# Substitutions in a minibinder against SH3 domain-binding glutamic acid-rich-like protein 1

The target is SH3 domain-binding glutamic acid-rich-like protein 1 from Percomorphaceae.

Target sequence: MVIKVYIASSSGSTSIKKQQQDVMGFLAANKIEFEECDIAANEANRKWMRENVPEESRPATGNPLPPQIFNESKYCGEAEALAKKEQQ

Starting binder sequence: SREEEQLFILLEIMFEYSAEKAERLFRAGNVEEAKAAIRNMVNLQEQLPEPEIRRRKLEEIIRLARIVGDEAGLEKFRRLYREVVAEEQ

Here is the predicted structure of the unmutated complex.
Amino acid sequence: MVIKVYIASSSGSTSIKKQQQDVMGFLAANKIEFEECDIAANEANRKWMRENVPEESRPATGNPLPPQIFNESKYCGEAEALAKKEQQ
Amino acid sequence: SREEEQLFILLEIMFEYSAEKAERLFRAGNVEEAKAAIRNMVNLQEQLPEPEIRRRKLEEIIRLARIVGDEAGLEKFRRLYREVVAEEQ
Repeated sequence: MVIKVYIASSSGSTSIKKQQQDVMGFLAANKIEFEECDIAANEANRKWMRENVPEESRPATGNPLPPQIFNESKYCGEAEALAKKEQQ
Repeated sequence: SREEEQLFILLEIMFEYSAEKAERLFRAGNVEEAKAAIRNMVNLQEQLPEPEIRRRKLEEIIRLARIVGDEAGLEKFRRLYREVVAEEQ
């Protein structure tokens, strides 16, 4: 049972960088172990994330953006869920 | 186990967020996006181990599906609900 967080280590987006920090902060504060899956330098991780976010959870245009959260291969959701909880 | 408790905490938080998101999207007129948020609630509840907990989550899913008018979803979610009830027995 492994929580995987797909992230972009070299994202130019300030919003994505902050969401990644907030998600990791939330997981650390709750002592939830997770594996980082970098999509910036690893094409296989990028392809897998894009193929495994459910169709109904994908943006109308383009590809799903990091960070994305999985329980092994089962989709849990986008980072905003945890980022907003961290702000509370 | 500790891993199971941590997963439960994560799943509960994400389920609650998806429910709130579905309501916000529906109020904003974004019905198809609200349905997508409800589908994510389904993905989350099926990862929970206890049938009693899954049943309560499906009750919330069905309540929201009625509000947003997801008739195809309701047919599926009511079937899932009956399956969980049978599992409890």

All structures and binding effects here are model predictions, so experiments might show something different.

## L7R

Is L7R affinity-enhancing, affinity-reducing or affinity-neutral?

Prediction: Affinity-reducing, so the starting design remains the parent sequence. Leu7, in the binder's first helix, rests against target Met1 and Asn71. Arginine keeps both contacts and reaches target Ile3 too, but its charge probably suits this partly nonpolar patch poorly.

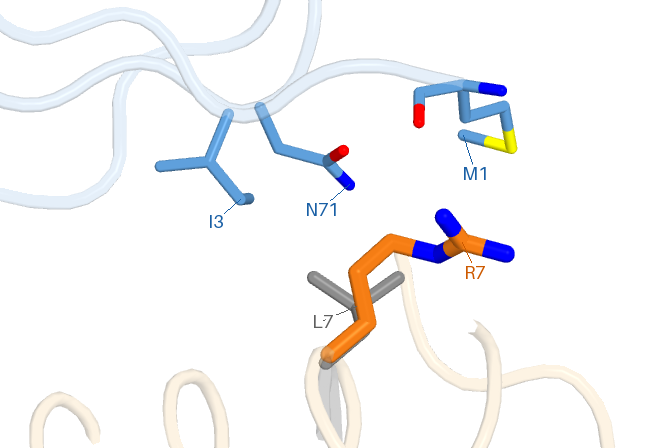
L7R beside target Met1, Ile3 and Asn71, with the old side chain gray, the new one orange and target residues blue. These views use one predicted model apiece and draw its polar contacts as dashes; only those that persist from model to model count as bonds in the text.

## R39P/N43F

Does R39P/N43F compromise binding relative to the parent sequence?

Prediction: Yes, severely. In the binder's second helix, Arg39 lies against target Glu56, while Asn43 only grazes target Pro54 and Tyr75. The mutant cannot be placed reliably on the target. Proline may disrupt the helix or phenylalanine may crowd the interface; their effects cannot be separated.

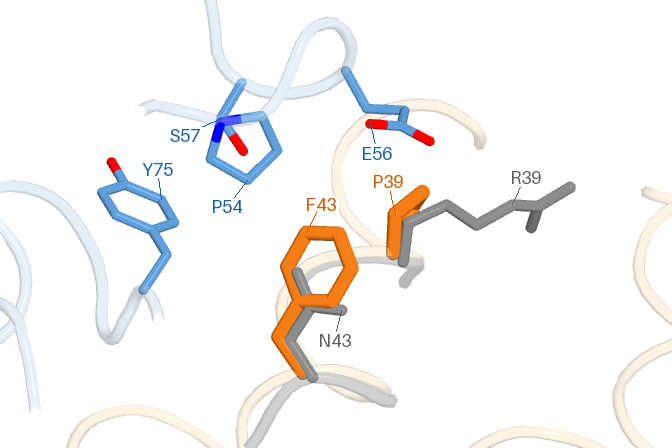
R39P/N43F with target Pro54, Glu56, Ser57 and Tyr75.

## Q6L/Q47F

Is the Q6L/Q47F mutant a stronger binder than the parent sequence?

Prediction: No, far weaker. Binder Gln6, in helix 1, hydrogen-bonds to the backbone of target Lys31. Binder Gln47, in helix 2, bonds to target Asn71 and the Tyr75 backbone. Neither new side chain can make such bonds, which may explain why no dependable binding arrangement emerges, though neither substitution can be singled out.

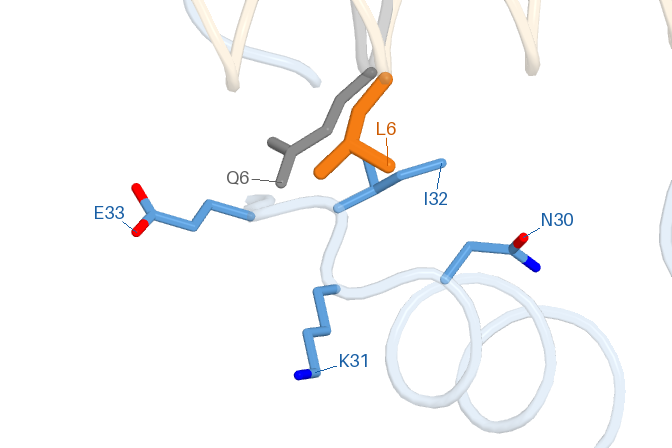
Q6L laid onto the parent's pose, with target Asn30, Lys31, Ile32 and Glu33.

## L7Q

After L7Q, does the binder hold the target more or less avidly?

Prediction: Less avidly, it seems. Glutamine still touches target Met1 and replaces packing against target Asn71 with a hydrogen bond. Together with the arginine result, this suggests that position 7 prefers nonpolar packing.

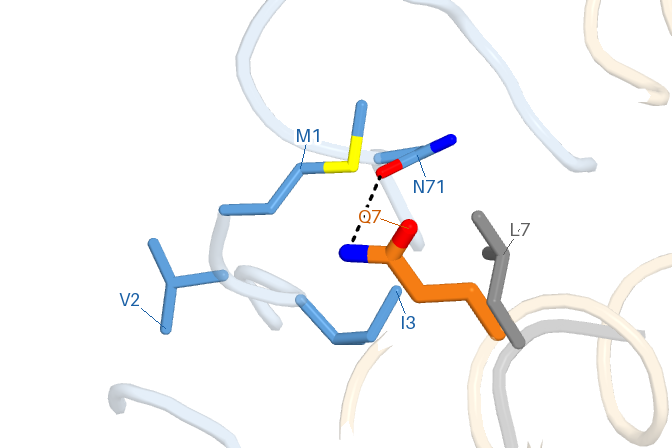
L7Q with target Met1, Val2, Ile3 and Asn71.

## R39Y

How would you characterise the binding outcome of R39Y?

Prediction: Essentially unchanged binding. Tyrosine leans on target Glu56 as arginine does, so the positive charge appears dispensable. Binder Asn43 gains a hydrogen bond to target Ser57, while binder Ala36 loses touch with Glu56. The substitution is not kept.

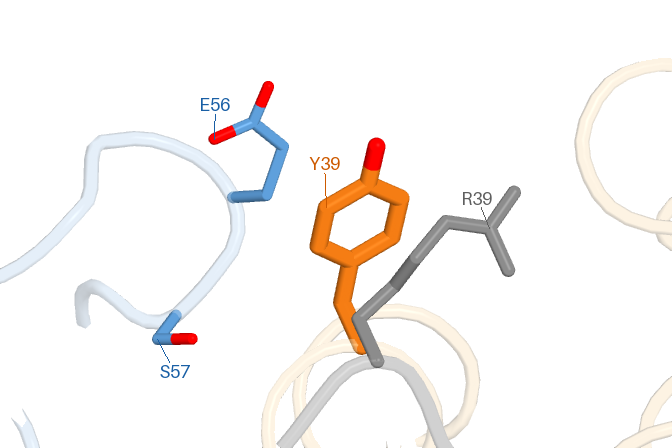
R39Y with target Glu56 and Ser57.

## I53Q

Is I53Q an upgrade over the parent sequence for binding?

Prediction: No, it is a sideways move, and the parent stays. Position 53 lies in the binder's third helix, where neither side chain makes lasting contact with the target.

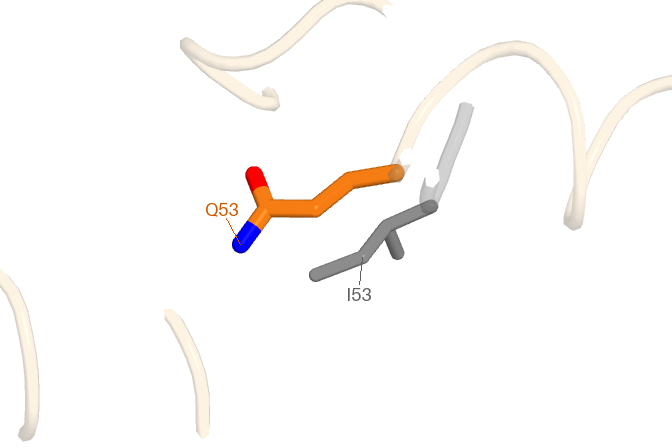
I53Q, with no target residue near enough to be drawn.

## E16G

Does E16G enhance affinity, reduce it or leave it alone?

Prediction: It is roughly affinity-neutral and is not adopted. Neither residue at this helix 1 position steadily engages the target. Glycine often destabilises helices, but no cost is apparent here.

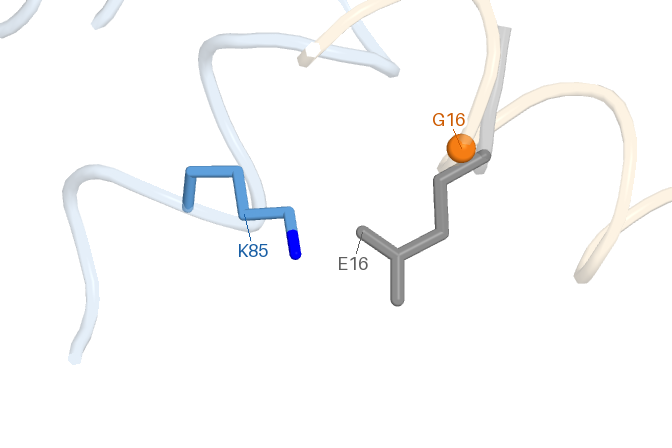
E16G with target Lys85.

## Y17W

Does Y17W compromise binding relative to the parent sequence?

Prediction: No, it about matches the parent, which is retained. Tryptophan preserves helix 1's packing against target Glu80 and Ala81. Tyrosine's hydrogen bond to Glu80 disappears, as does the salt bridge from binder Lys21 to target Glu78, suggesting that neither is essential.

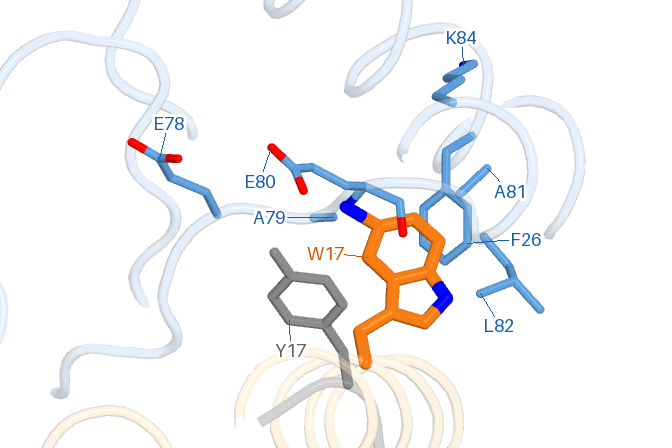
Y17W with target Phe26, Glu78, Glu80, Ala81 and their neighbours.

## Q47G

Does the Q47G mutant bind more strongly than the parent sequence?

Prediction: No, much more weakly, with no trustworthy fit to the target. Glycine removes the side chain that lies along target Lys74 and hydrogen-bonds to target Asn71 and the Tyr75 backbone. Binder Gln47 therefore looks like an anchor, although glycine may also loosen the helix.

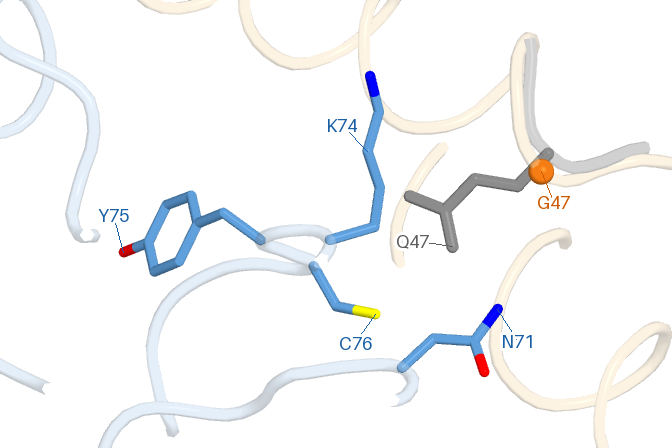
Q47G with target Asn71, Lys74, Tyr75 and Cys76.

## E16Q/R39Y

After E16Q/R39Y, is the target bound more or less avidly?

Prediction: Apparently neither, so the starting design is still the parent sequence. Binder position 16 remains without a steady partner, and Tyr39 again meets target Glu56. Binder Met14 picks up target Leu82, while binder Ala36 loses Glu56.

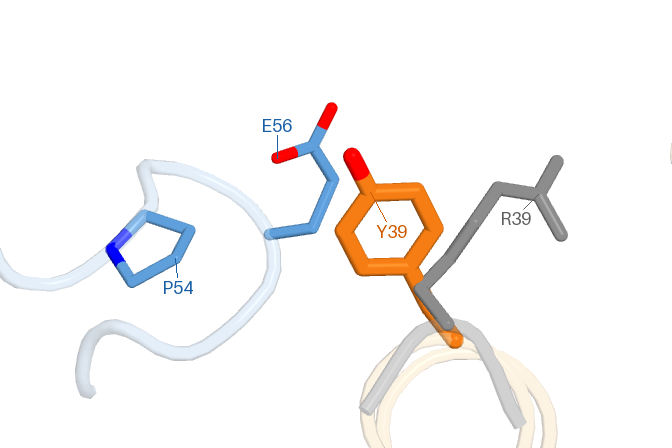
R39Y from the double mutant, with target Pro54 and Glu56.

## M14F/Y17H

What is the binding outcome of M14F/Y17H?

Prediction: Improved binding, making this mutant the parent sequence. In helix 1, Phe14 keeps methionine's contacts with target Ile69, Cys76, Gly77 and Ala81 and adds Leu82, perhaps filling this largely nonpolar site better. Binder His17 still touches target Glu80 and Ala81, without tyrosine's hydrogen bond.

Elsewhere, binder Lys21 loses its salt bridge while Glu20 forms one with target Lys84. Binder Leu10 shifts from target Leu82 to Leu27, and binder Asn43 bonds to the target's Tyr75 backbone. This mutant alone cannot show which substitution helps.

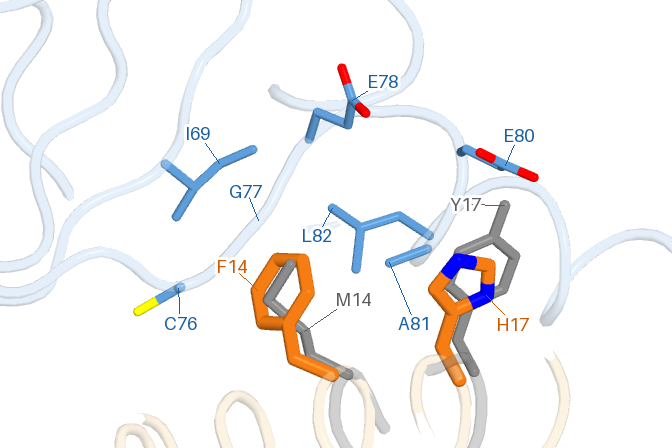
M14F/Y17H with target Ile69, Cys76, Gly77, Glu78, Glu80, Ala81 and Leu82.

## F14L

Is F14L a binding upgrade over the new parent sequence?

Prediction: No, it is a large downgrade. Leucine reaches target Cys76 and Leu82 but loses Ile69, Gly77 and Ala81. The recently gained contacts of binder Leu10, Glu20 and Asn43 also vanish. Hydrophobicity alone seems insufficient, as the shorter, branched side chain does not span the site.

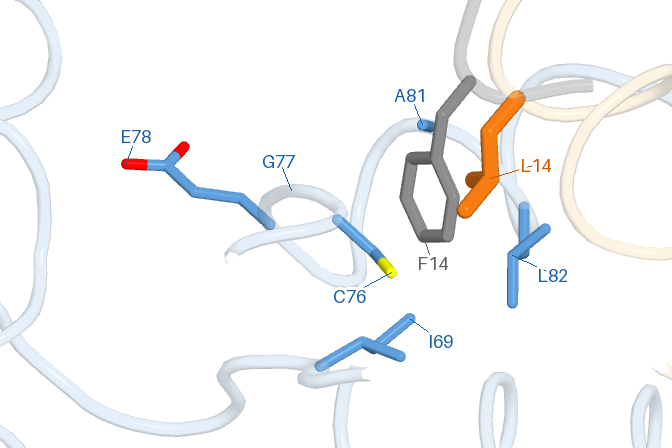
F14L with target Ile69, Cys76, Gly77, Glu78, Ala81 and Leu82.

## I13D

How would you categorise I13D's effect on affinity?

Prediction: Affinity-reducing. Binder Ile13, in helix 1, sits against target Phe26 and Lys85, and aspartate keeps only Phe26. A carboxylate against an aromatic ring is probably unfavorable, and new contacts between binder Glu3 and target Met1 evidently do not compensate.

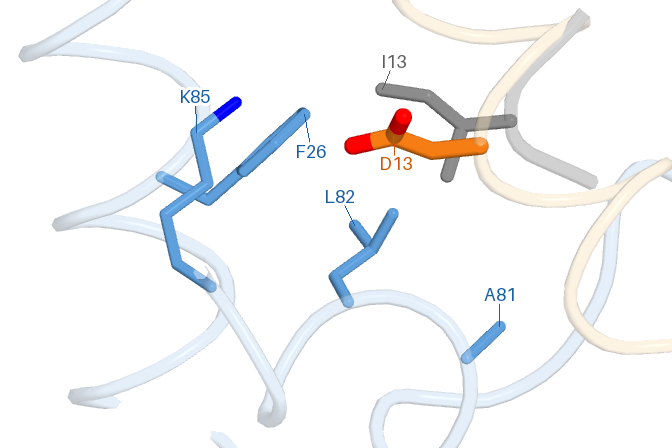
I13D with target Phe26, Ala81, Leu82 and Lys85.

## H17K

Does H17K compromise binding relative to the parent sequence?

Prediction: Yes, it does. Lysine retains target Ala81 but loses Glu80 despite their opposite charges. Binder Arg24 also ends up near the like-charged target Lys85. Tyrosine, tryptophan and histidine all cover both Glu80 and Ala81, so a flat ring may fit best here.

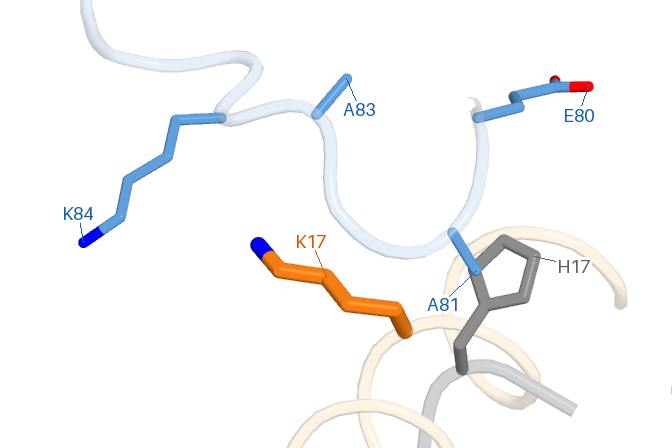
H17K with target Glu80, Ala81, Ala83 and Lys84.

## F14M

Is the F14M mutant a stronger binder than the parent sequence?

Prediction: No, weaker. Methionine gives up target Leu82, and binder Leu10, Glu20 and Asn43 again lose their newer contacts. Because binder His17 stays, this reversal isolates a benefit from Phe14. Methionine covers more of the site than leucine does, consistent with its smaller penalty.

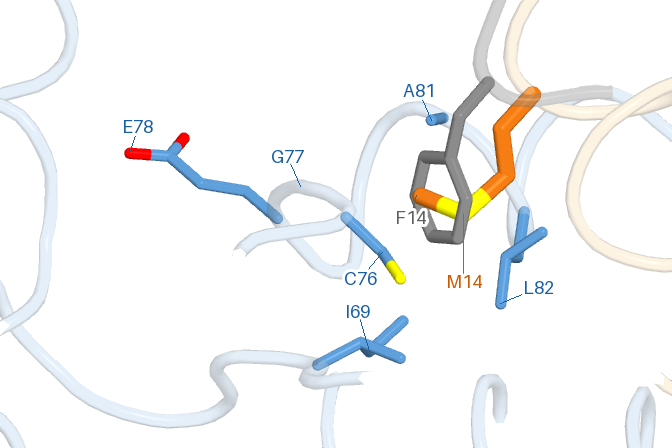
F14M with target Ile69, Cys76, Gly77, Glu78, Ala81 and Leu82.

## I13P

After I13P, does the binder hold the target more or less avidly?

Prediction: Far more avidly, it seems, and I13P joins the parent sequence. Proline keeps target Phe26 and exchanges Lys85 for the nonpolar Leu82. Binder Ile9 now meets target Asn30, binder Leu11 meets target Cys76, and binder Asn40 hydrogen-bonds to target Ser57. Binder Glu3 and Arg24 no longer sit near the like-charged target Glu33 and Lys84, respectively.

Proline usually disturbs helices, but these scattered changes suggest that here it may reshape helix 1 and seat the binder better.

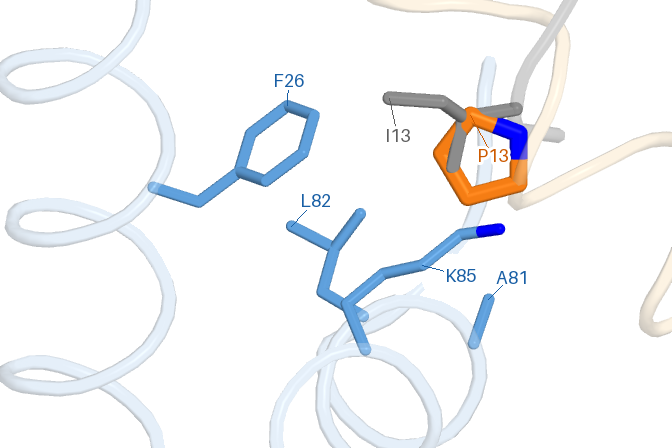
I13P with target Phe26, Ala81, Leu82 and Lys85.

## A36E

How would you characterise binding after A36E?

Prediction: Greatly impaired. Both alanine and glutamate at this helix 2 position touch target Glu56, so repulsion between the acidic side chains is a likely cause. Binder Asn40 also loses its bond to target Ser57.

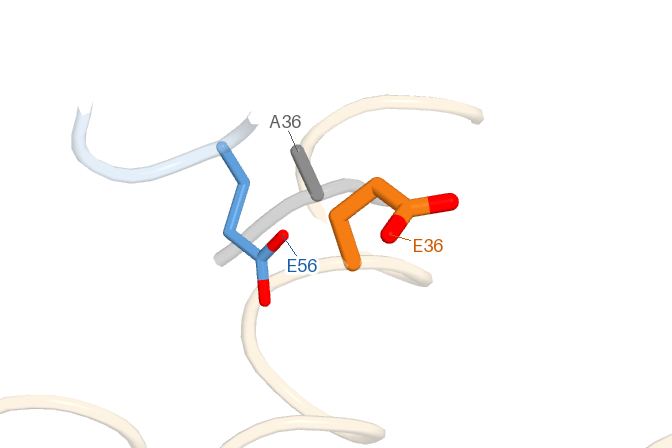
A36E with target Glu56.

## N40H

Is N40H an upgrade over the parent sequence for binding?

Prediction: Yes, it is an upgrade, and it is carried forward. In helix 2, histidine trades asparagine's hydrogen bond to target Ser57 for packing against target Tyr75 and a bond to the Cys76 backbone. Asn40 makes these same contacts in the starting design, so histidine may be better able to reach that strand in the altered binder.

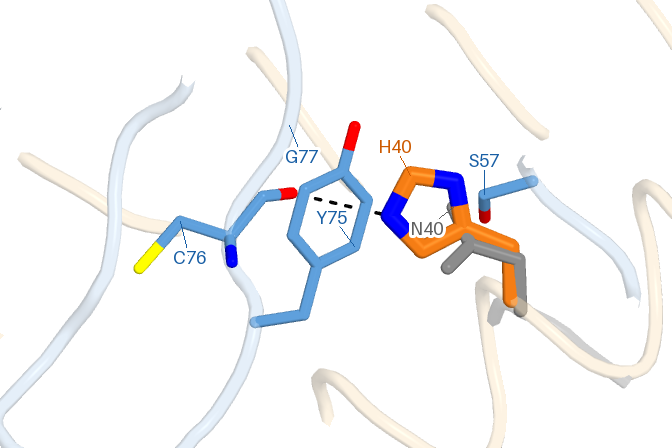
N40H with target Ser57, Tyr75, Cys76 and Gly77.

## What this target wants from a binder

The best design is I13P/M14F/Y17H/N40H. It is predicted to bind far better than the start, through a confidently modelled interface.

Final sequence: SREEEQLFILLEPFFEHSAEKAERLFRAGNVEEAKAAIRHMVNLQEQLPEPEIRRRKLEEIIRLARIVGDEAGLEKFRRLYREVVAEEQ

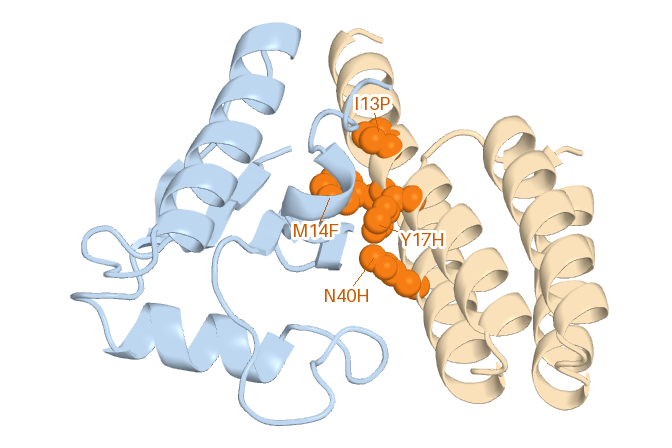
The final complex, with the target pale blue, the binder pale orange and the substituted side chains as orange spheres.

Along binder helix 1, the predictions favor nonpolar and ring-shaped side chains: leucine at 7 against target Met1, proline at 13 against target Phe26 and Leu82, and phenylalanine at 14 spanning target Ile69, Cys76, Ala81 and Leu82. Position 17 appears to suit a ring over target Glu80 and Ala81.

Along helix 2, they favor side chains that both pack and hydrogen-bond, with binder His40 and Gln47 engaging the target strand around Tyr75 and Cys76. Alanine suits position 36, while positions 16 and 53 tolerate the changes tried and 39 accepts tyrosine.

The predictions disfavor arginine or glutamine at binder position 7, acidic residues at 13 or 36, smaller side chains at 14, lysine at 17 and the loss of Gln47. Proline's benefit at 13 should not be assumed elsewhere, since R39P/N43F fares very poorly.